The target is a bacterial transposase zinc-binding domain-containing protein, and the binder is a nanobody, a small single-domain antibody. Residues in both chains are numbered sequentially along the sequences shown, not by an antibody scheme.

Target sequence: MATTLEALKAARTDYFRAHWENEELIMEPHCACGEELDEDYYCGSCRRTCNCRFVLCEDARSLEVMQKFIHGNPDFRDFRADVLAGGVED

Starting binder sequence: QVQLQESGGGLVEAGGSLRLSCLGSGLTLLLKSVGWFRQAPGKEREFVASISIFTGRTNYADSVKGRFTISRDNAKNTVYLQMSSLKPEDTAVYYCAGLTYRMQPVWGQGTQVTVSS

Computed backbone of the complex, before any changes:
């Protein structure tokens, strides 16, 4: 299944955005509003600390990697992953 | 937040083998890579080996290539350093370190490895 940024925003679902850089998979936390977060997960625009338990993958390959990672580790049993609808477009 | 805990250090004869473990806790998916560094008394901490958490790509210092192997067990949140053909010059405190996507280090407490001749 695919997920849109608009759907995440409407549901107030904070997320990690997974993408490739130089053959490495990079996980970047985001507020549901779209703002990229630091390691404190604080969103200045929403004035709240975000809880990122959804992984938004920019392509199918990253989704495959993240599904295996999440399912292979019980510490992540409350995490979900899906592919960004339309790929990397915003 | 992310914490790393080393184990497996000890005393071993030259030519012997030892396996170090690095157990991660917390949000370990924030880590891009995990590696091992070592520091002998009076010397600077030096890179030993690293592994990319999601892809499994490895890197080694020239001084340990062919003798050390880094690996990971995702289900246990653990990264291993298998050391073989140990030499007295491998004697050091070995540190596990994780790097976040913003290249900030997270360090473990260190474990002593002593190689006797």
């Amino acid at each position: 299944m695919a997920t849109t940024l608009e759907a995440l925003k409407a549901a107030r679902t904070d997320y990690f955005r997974a993408h490739w850089e130089n053959e490495e998979l990079i996980m970047e936390p985001h507020c549901a509003c779209g703002e990229e977060l630091d390691e404190d997960y604080y969103c200045g625009s929403c004035r709240r600390t975000c809880n990122c338990r959804f992984v938004l993958c920019e392509d199918a390959r990253s989704l495959e990697v993240m599904q295996k990672f999440i399912h292979g580790n019980p510490d992540f049993r409350d995490f979900r992953a899906d592919v960004l609808a339309g790929g990397v477009e915003d | 937040q992310v914490q790393l805990q080393e184990s497996g250090g000890g005393l071993v004869e030259a030519g012997g083998s030892l396996r170090l473990s690095c157990l991660g806790s917390g949000l370990t998916l924030l880590l891009k890579s995990v590696g091992w560094f070592r520091q002998a008394p009076g010397k600077e901490r030096e890179f030993v080996a690293s592994i990319s958490i999601f892809t499994g790509r490895t890197n080694y210092a020239d001084s340990v290539k062919g003798r050390f192997t880094i690996s990971r067990d995702n289900a246990k949140n653990t990264v291993y350093l298998q050391m073989s053909s140990l030499k007295p010059e491998d004697t050091a405190v070995y540190y596990c370190a994780g790097l976040t996507y913003r290249m900030q280090p997270v360090w473990g407490q260190g474990t002593q490895v002593t190689v006797s001749s």

How does this starting design sit? In its model, the first two binding loops, CDR1 and CDR2, cover a greasy patch of the target. Binder Leu29 rests against target Phe69, Phe76 and Phe79, and binder Phe54 lies among target Leu25, Met27, Met66 and Phe69. Binder Ser52 hydrogen-bonds to target Glu24. At the other side, CDR3 meets an acidic stretch: binder Arg102 forms salt bridges with target Glu36 and Asp38, while Tyr101 touches Glu28 and Pro29. Framework residues Asn74 and Asn77 hydrogen-bond near target Asn73. Every structure here, and every gain, loss or lack of change, is a computational estimate, not a laboratory measurement.

Problem: Verdict on S52R with R102Y? In CDR2, Ser52 hydrogen-bonds to target Glu24; in CDR3, Arg102 pairs with target Glu36 and Asp38.

Solution: Predicted detrimental. The running best stays as it is. The variant's modelled placement is too uncertain to read new contacts. Tyrosine carries no positive charge to offer the two acids, which may contribute, but the two mutations are not separated.

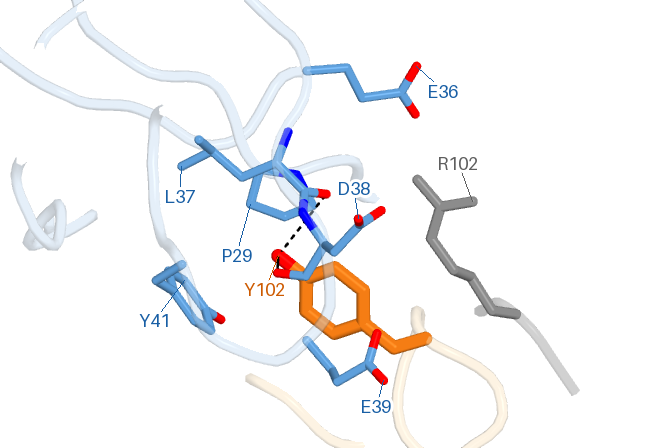
R102Y in close-up, with target Glu36, Asp38, Glu39 and neighbours; old side chain gray, new one orange, target residues blue. Throughout, dashed lines are the polar contacts of just the one model drawn; the description keeps to bonds found in a majority of the models.

Problem: Thinking about L27F, S52A and R102V for the binder. Worth it? Leu27, in CDR1, rests on target Tyr41; Ser52 and Arg102 hold the same acidic partners as before.

Solution: Probably not; binding is predicted to fall, and the running best is kept. No reliable pose shows what replaces the old contacts. Alanine cannot hydrogen-bond through its side chain and valine has no charge, so lost polar contacts are a plausible, unproven reason.

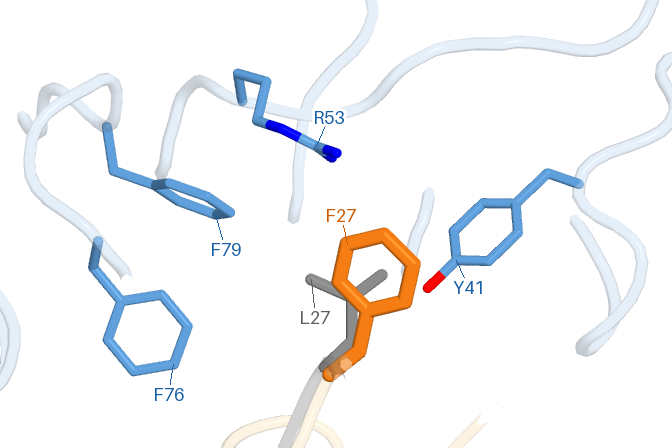
L27F laid onto the earlier design's pose, near target Tyr41, Arg53, Phe76 and Phe79.

Problem: True or false: L30F plus F54Y would boost the binder's affinity for the target. Leu30, in CDR1, touches target Phe16 and Tyr41; Phe54, in CDR2, sits among Leu25, Met27, Met66 and Phe69.

Solution: False; affinity is predicted to go down, so neither mutation is carried forward. The model gives no dependable contacts for the new pair. Extra bulk at position 30 or a hydroxyl at 54 might disturb the fit, but this test cannot say which matters.

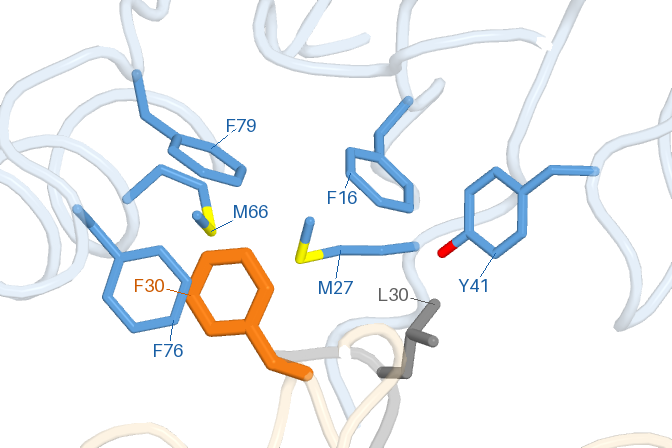
L30F in close-up, with target Phe16, Met27, Tyr41, Met66, Phe76 and Phe79.

Problem: Verdict on T28I, L30S and S52G? Thr28, in CDR1, only grazes target Phe76. Leu30 covers Phe16 and Tyr41, and Ser52 hydrogen-bonds to Glu24.

Solution: Detrimental, by prediction; the running best is unchanged. The new arrangement cannot be trusted in detail. Serine is smaller and more polar than leucine, a likely handicap beside two aromatic rings, though the other mutations may share the blame.

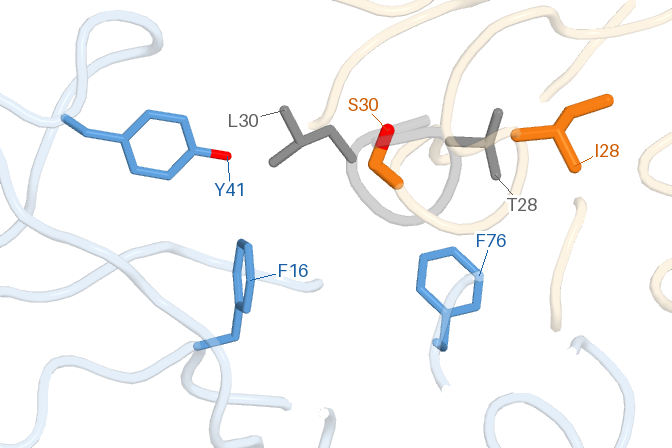
L30S and T28I laid onto the earlier design's pose, near target Phe16, Tyr41 and Phe76.

Problem: Thinking about Y101S and Q104R for the binder. Worth it? Both lie in CDR3. Tyr101 touches target Glu28 and Pro29 and hydrogen-bonds to the backbone of Leu37; Gln104 is only marginally in contact with Glu39.

Solution: Probably, yes. A gain in binding is predicted, and this variant becomes the running best. Ser101 now hydrogen-bonds to the backbone of target Met27, and Arg104 forms a salt bridge with Glu39. Opposite charges plausibly help there, even though Thr100 gives up its hydrogen bond to Glu39. The credit remains shared.

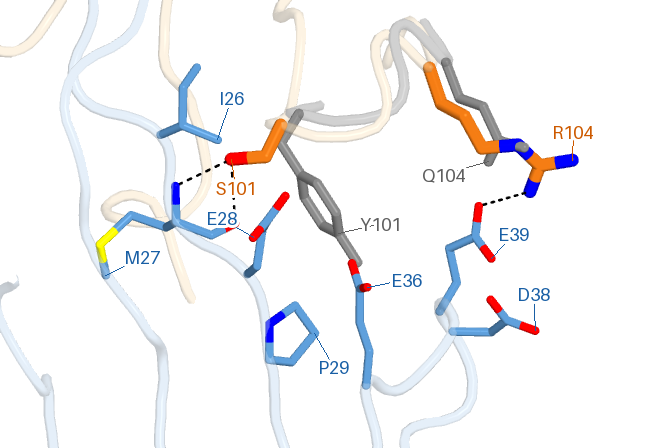
Y101S and Q104R in close-up, with target Met27, Glu28, Pro29 and Glu39 among the residues drawn.

Problem: True or false: G26N, L30I and S52I together would boost the binder's affinity for the target. Gly26, in CDR1, lies at the edge of contact with target Phe76; Leu30 touches Phe16, and Ser52 hydrogen-bonds to Glu24.

Solution: False; affinity is predicted to go down by a large margin. The previous running best stands. With no firm pose, the contacts cannot explain the size of the drop. Isoleucine at 52 cannot keep the serine's hydrogen bond, which is one possible factor among three mutations.

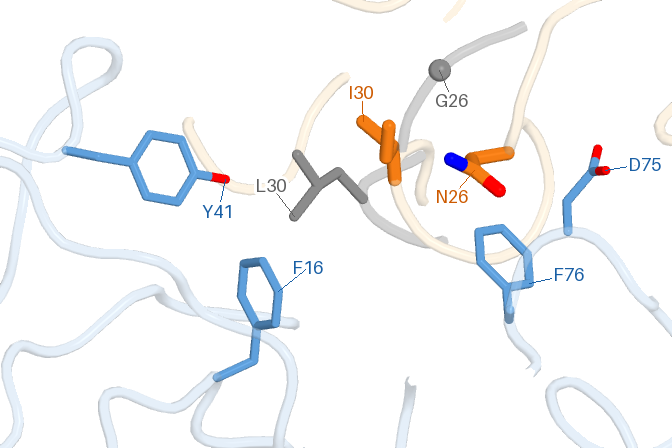
L30I and G26N laid onto the earlier design's pose, near target Phe16, Tyr41, Asp75 and Phe76.

Problem: Verdict on G26M, T28F and S52I? Gly26 and Thr28 both make only slight contact with target Phe76, while Ser52 hydrogen-bonds to Glu24.

Solution: Predicted detrimental, and the running best remains in place. The new contacts are unresolved. Greasy side chains might be expected to suit Phe76, but two large ones arriving together may crowd the site; the loss of Ser52 is an equally open explanation.

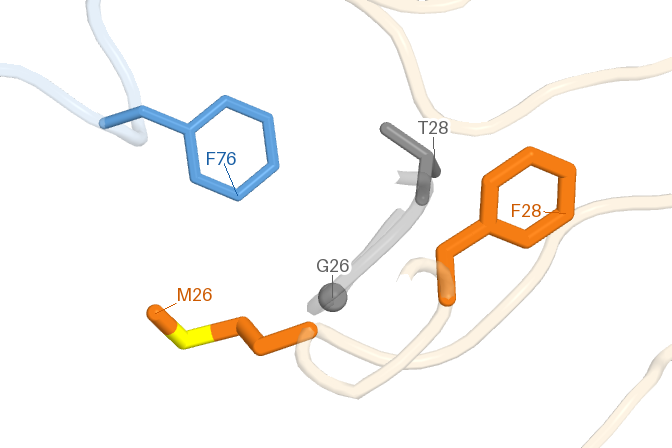
G26M and T28F in close-up, beside target Phe76.

Problem: Thinking about L29F and S52R for the binder. Worth it? Leu29, in CDR1, touches target Met27, Phe69, Phe76 and Phe79; Ser52 hydrogen-bonds to Glu24.

Solution: Probably not; binding is predicted to fall, and the running best holds. Yet Phe29 keeps all four neighbours and adds Phe16, while Arg52 makes a salt bridge with Glu24. The visible contacts look richer, so they do not explain the loss.

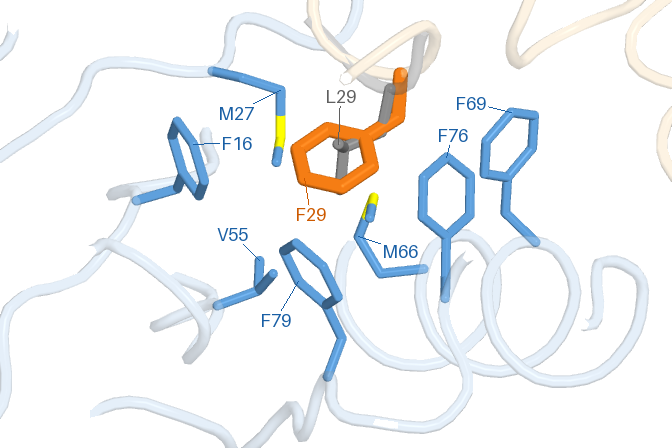
L29F in close-up, with target Phe16, Met27, Val55, Met66, Phe69, Phe76 and Phe79.

Problem: True or false: T55H would boost the binder's affinity for the target. Thr55, in CDR2, rests against target Trp20.

Solution: False; affinity is predicted to go down, and Thr55 stays in the running best. This mutation stands alone, so the loss belongs to it. No trustworthy pose shows the cause; histidine's larger ring may fit poorly where threonine was compact.

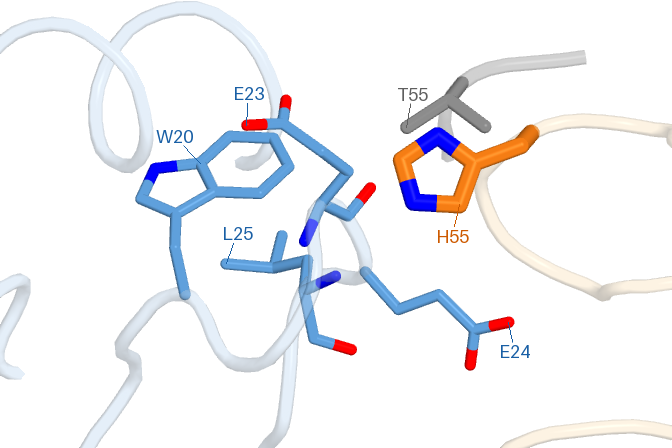
T55H in close-up, with target Trp20, Glu23, Glu24 and Leu25.

Problem: Verdict on S101V? In the running best, Ser101 in CDR3 hydrogen-bonds to the backbone of target Met27.

Solution: Detrimental, according to the prediction; Ser101 is retained. Val101 touches target Ile26 and Met27 instead, and Leu30 regains Tyr41. Valine's side chain cannot form a hydrogen bond, so the added greasy contact probably fails to repay the lost polar one.

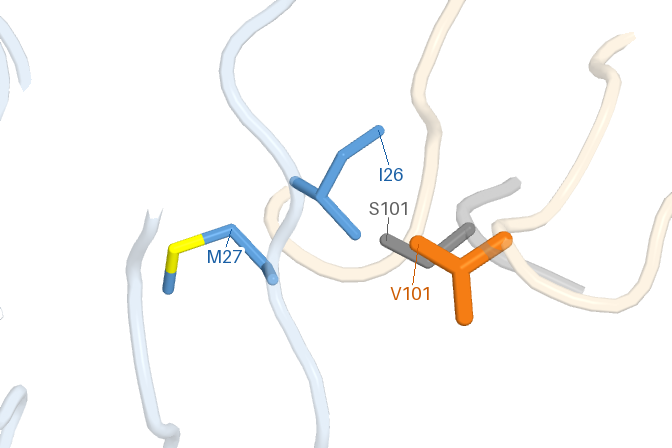
S101V in close-up, beside target Ile26 and Met27.

Problem: Thinking about L29I, I53W and R57I for the binder. Worth it? Leu29 touches Met27, Phe69, Phe76 and Phe79 on the target. In CDR2, Ile53 meets Phe69, and Arg57 comes only loosely near Glu23.

Solution: Probably, yes. A gain in binding is predicted, and all three mutations enter the running best. Ile29 keeps its neighbours and adds Phe16 and Met66; Trp53 still covers Phe69, while Ile57 has no lasting contact. A broad aromatic side chain against Phe69 is a reasonable source of benefit, but not an isolated one.

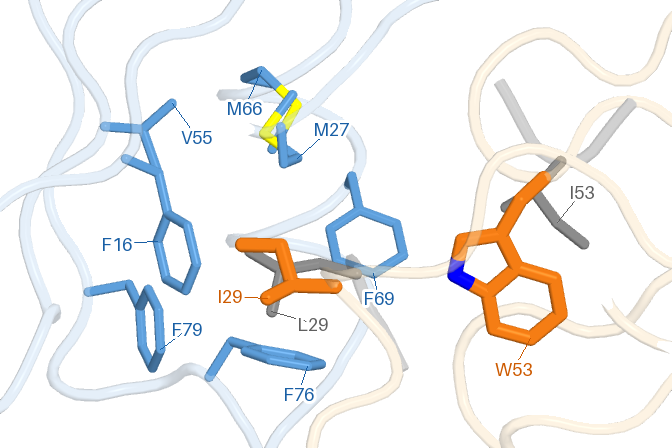
L29I and I53W in close-up, with target Phe16, Met27, Met66, Phe69, Phe76 and Phe79 among the residues drawn.

Problem: True or false: T28V would boost the binder's affinity for the target. Thr28, in CDR1, has only a fleeting contact with target Phe76.

Solution: True, affinity is predicted to go up, and V28 joins the running best. Val28 now rests properly on Phe76, and Asn74 gains a hydrogen bond to target Asn73. Swapping a hydroxyl for a methyl group likely suits the greasy ring, and here no other mutation competes for the credit.

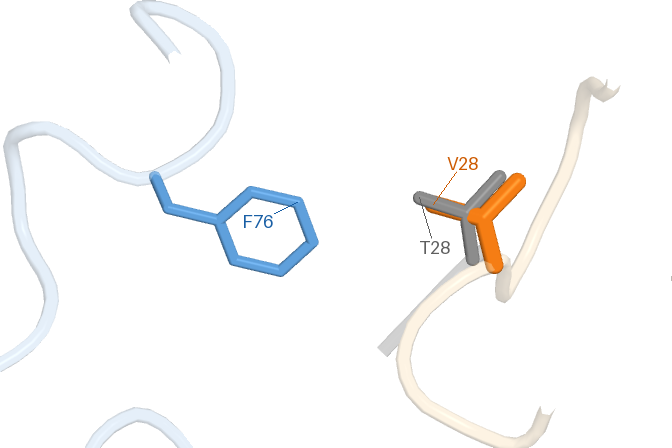
T28V in close-up, beside target Phe76.

Problem: Verdict on F54Y with L99R? Phe54 sits among target Leu25, Met27, Met66 and Phe69; Leu99, in CDR3, has no lasting contact with the target.

Solution: Predicted beneficial, and the pair becomes part of the running best. Tyr54 keeps Leu25, Met66 and Phe69, exchanging Met27 for Val65. Arg99 forms a salt bridge with Glu24, an attraction of opposite charges that may outweigh Ser52's lost hydrogen bond to the same acid. The mutations' separate shares are unknown.

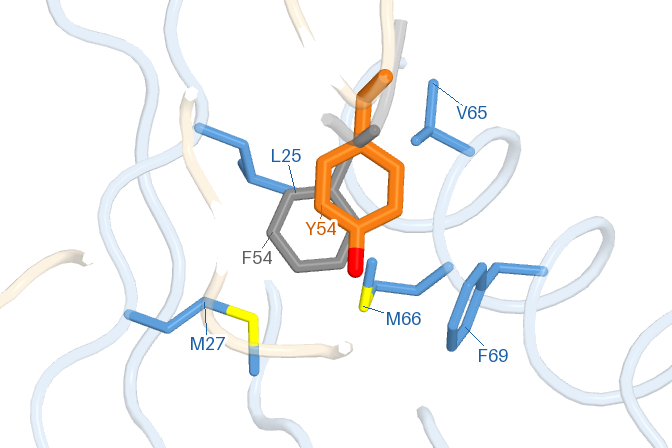
F54Y in close-up, with target Leu25, Met27, Val65, Met66 and Phe69.

Problem: Thinking about L30P and S101G for the binder. Worth it? Leu30 now touches target Phe16 and Met27, and Ser101 both touches Met27 and hydrogen-bonds to its backbone.

Solution: Probably not; binding is predicted to fall sharply, and the running best is kept. Pro30 retains both neighbours, but Gly101 loses its hold, the pose shifts, and Ile29 leaves Met27, Met66 and Phe69. Glycine has no side chain to replace serine's hydrogen bond, a likely part of the damage.

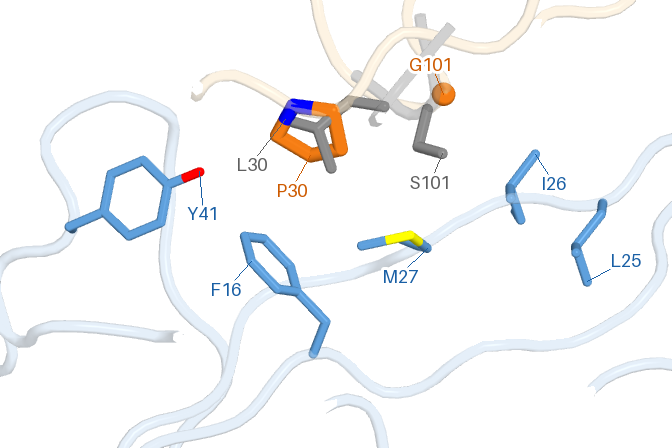
L30P and S101G in close-up, with target Phe16, Leu25, Ile26, Met27 and Tyr41.

Problem: True or false: M103D would boost the binder's affinity for the target. Met103, in CDR3, has no settled contact with the target.

Solution: False; affinity is predicted to stay about level, and Met103 remains in the running best. Asp103 comes close to target Glu39. Two negative charges should repel, so no gain is surprising here, but any penalty appears too small to register.

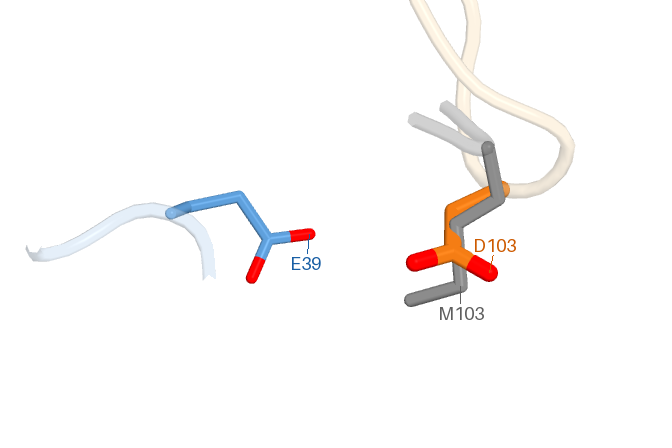
M103D in close-up, beside target Glu39.

Problem: Verdict on V34M with P105Y? Neither Val34, in CDR1, nor Pro105, in CDR3, touches the target.

Solution: Strongly detrimental, by prediction; the running best does not change. The new residues do not reach the target either. Leu30 loses Met27 and Thr55 loses Glu23, while Leu27 regains Tyr41 and Ile29 regains Phe16. These modest exchanges do not account for so large a drop.

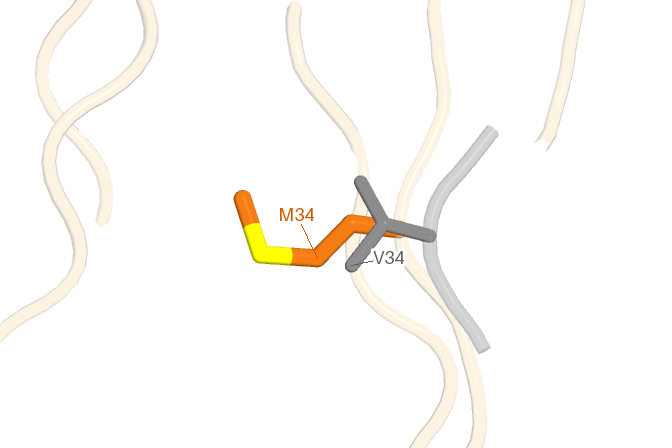
V34M in close-up, with no target residue near enough to be drawn.

Problem: Thinking about I29Y, Y54V and T55N for the binder. Worth it? Ile29 touches target Met27, Met66, Phe69, Phe76 and Phe79. Tyr54 covers Leu25, Val65, Met66 and Phe69, and Thr55 meets Trp20 and Glu23.

Solution: Probably not; binding is predicted to fall, and the running best survives. The pose shifts: Tyr29 gives up Met27, Met66 and Phe69, and Val54 loses Val65. Asn55 gains hydrogen bonds to the backbone of Glu23 and Leu25, but these probably do not offset the reduced greasy contact.

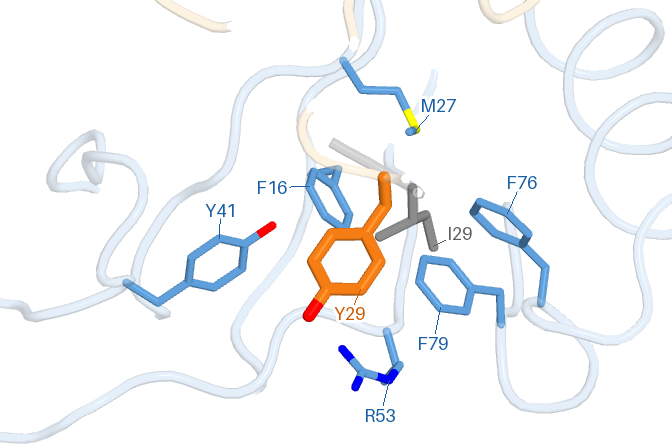
I29Y, with the old binder laid onto the new pose, near target Phe16, Met27, Tyr41, Arg53, Phe76 and Phe79.

The overall best is therefore the variant that added F54Y and L99R to the earlier gains. It is predicted to bind far better than the starting design, with a confidently modelled interface.

Final binder sequence: QVQLQESGGGLVEAGGSLRLSCLGSGLVILLKSVGWFRQAPGKEREFVASISWYTGITNYADSVKGRFTISRDNAKNTVYLQMSSLKPEDTAVYYCAGRTSRMRPVWGQGTQVTVSS

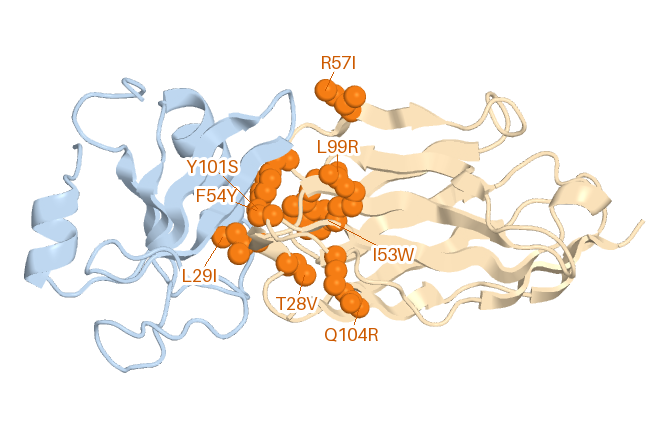
The whole final complex, target pale blue and binder pale orange, with side chains that differ from the start as orange spheres.

What does this target want from a binder? First, the predictions favor greasy cover over Met27, Met66, Phe69, Phe76 and Phe79. Binder position 28 suits valine, the clearest lesson because T28V was tested alone. Position 29 does well with isoleucine, 53 with tryptophan and 54 with tyrosine, though each arrived in company; F54Y also appeared in a losing pair. Leucine at 30 was never bettered, but none of its replacements was tested alone.

Second, the predictions favor positive charge facing the target's acids. Arg99 pairs with Glu24 in the final model, and Arg102 lies against Glu39. Charge alone is no guarantee: Arg52 also reached Glu24, in a losing variant. Arg104 arrived with a gain, but its contact with Glu39 is absent from the final interface.

Third, keep small polar side chains where they fit. Ser101 holds the backbone of Met27, and replacing it with valine alone was predicted to hurt. Thr55 is best left compact, since histidine alone was also unfavorable. Avoid placing negative charge near Glu39, where it offered no predicted gain, and treat Val34 and Pro105 cautiously: changing them together was costly in the predictions, even though neither touches the target.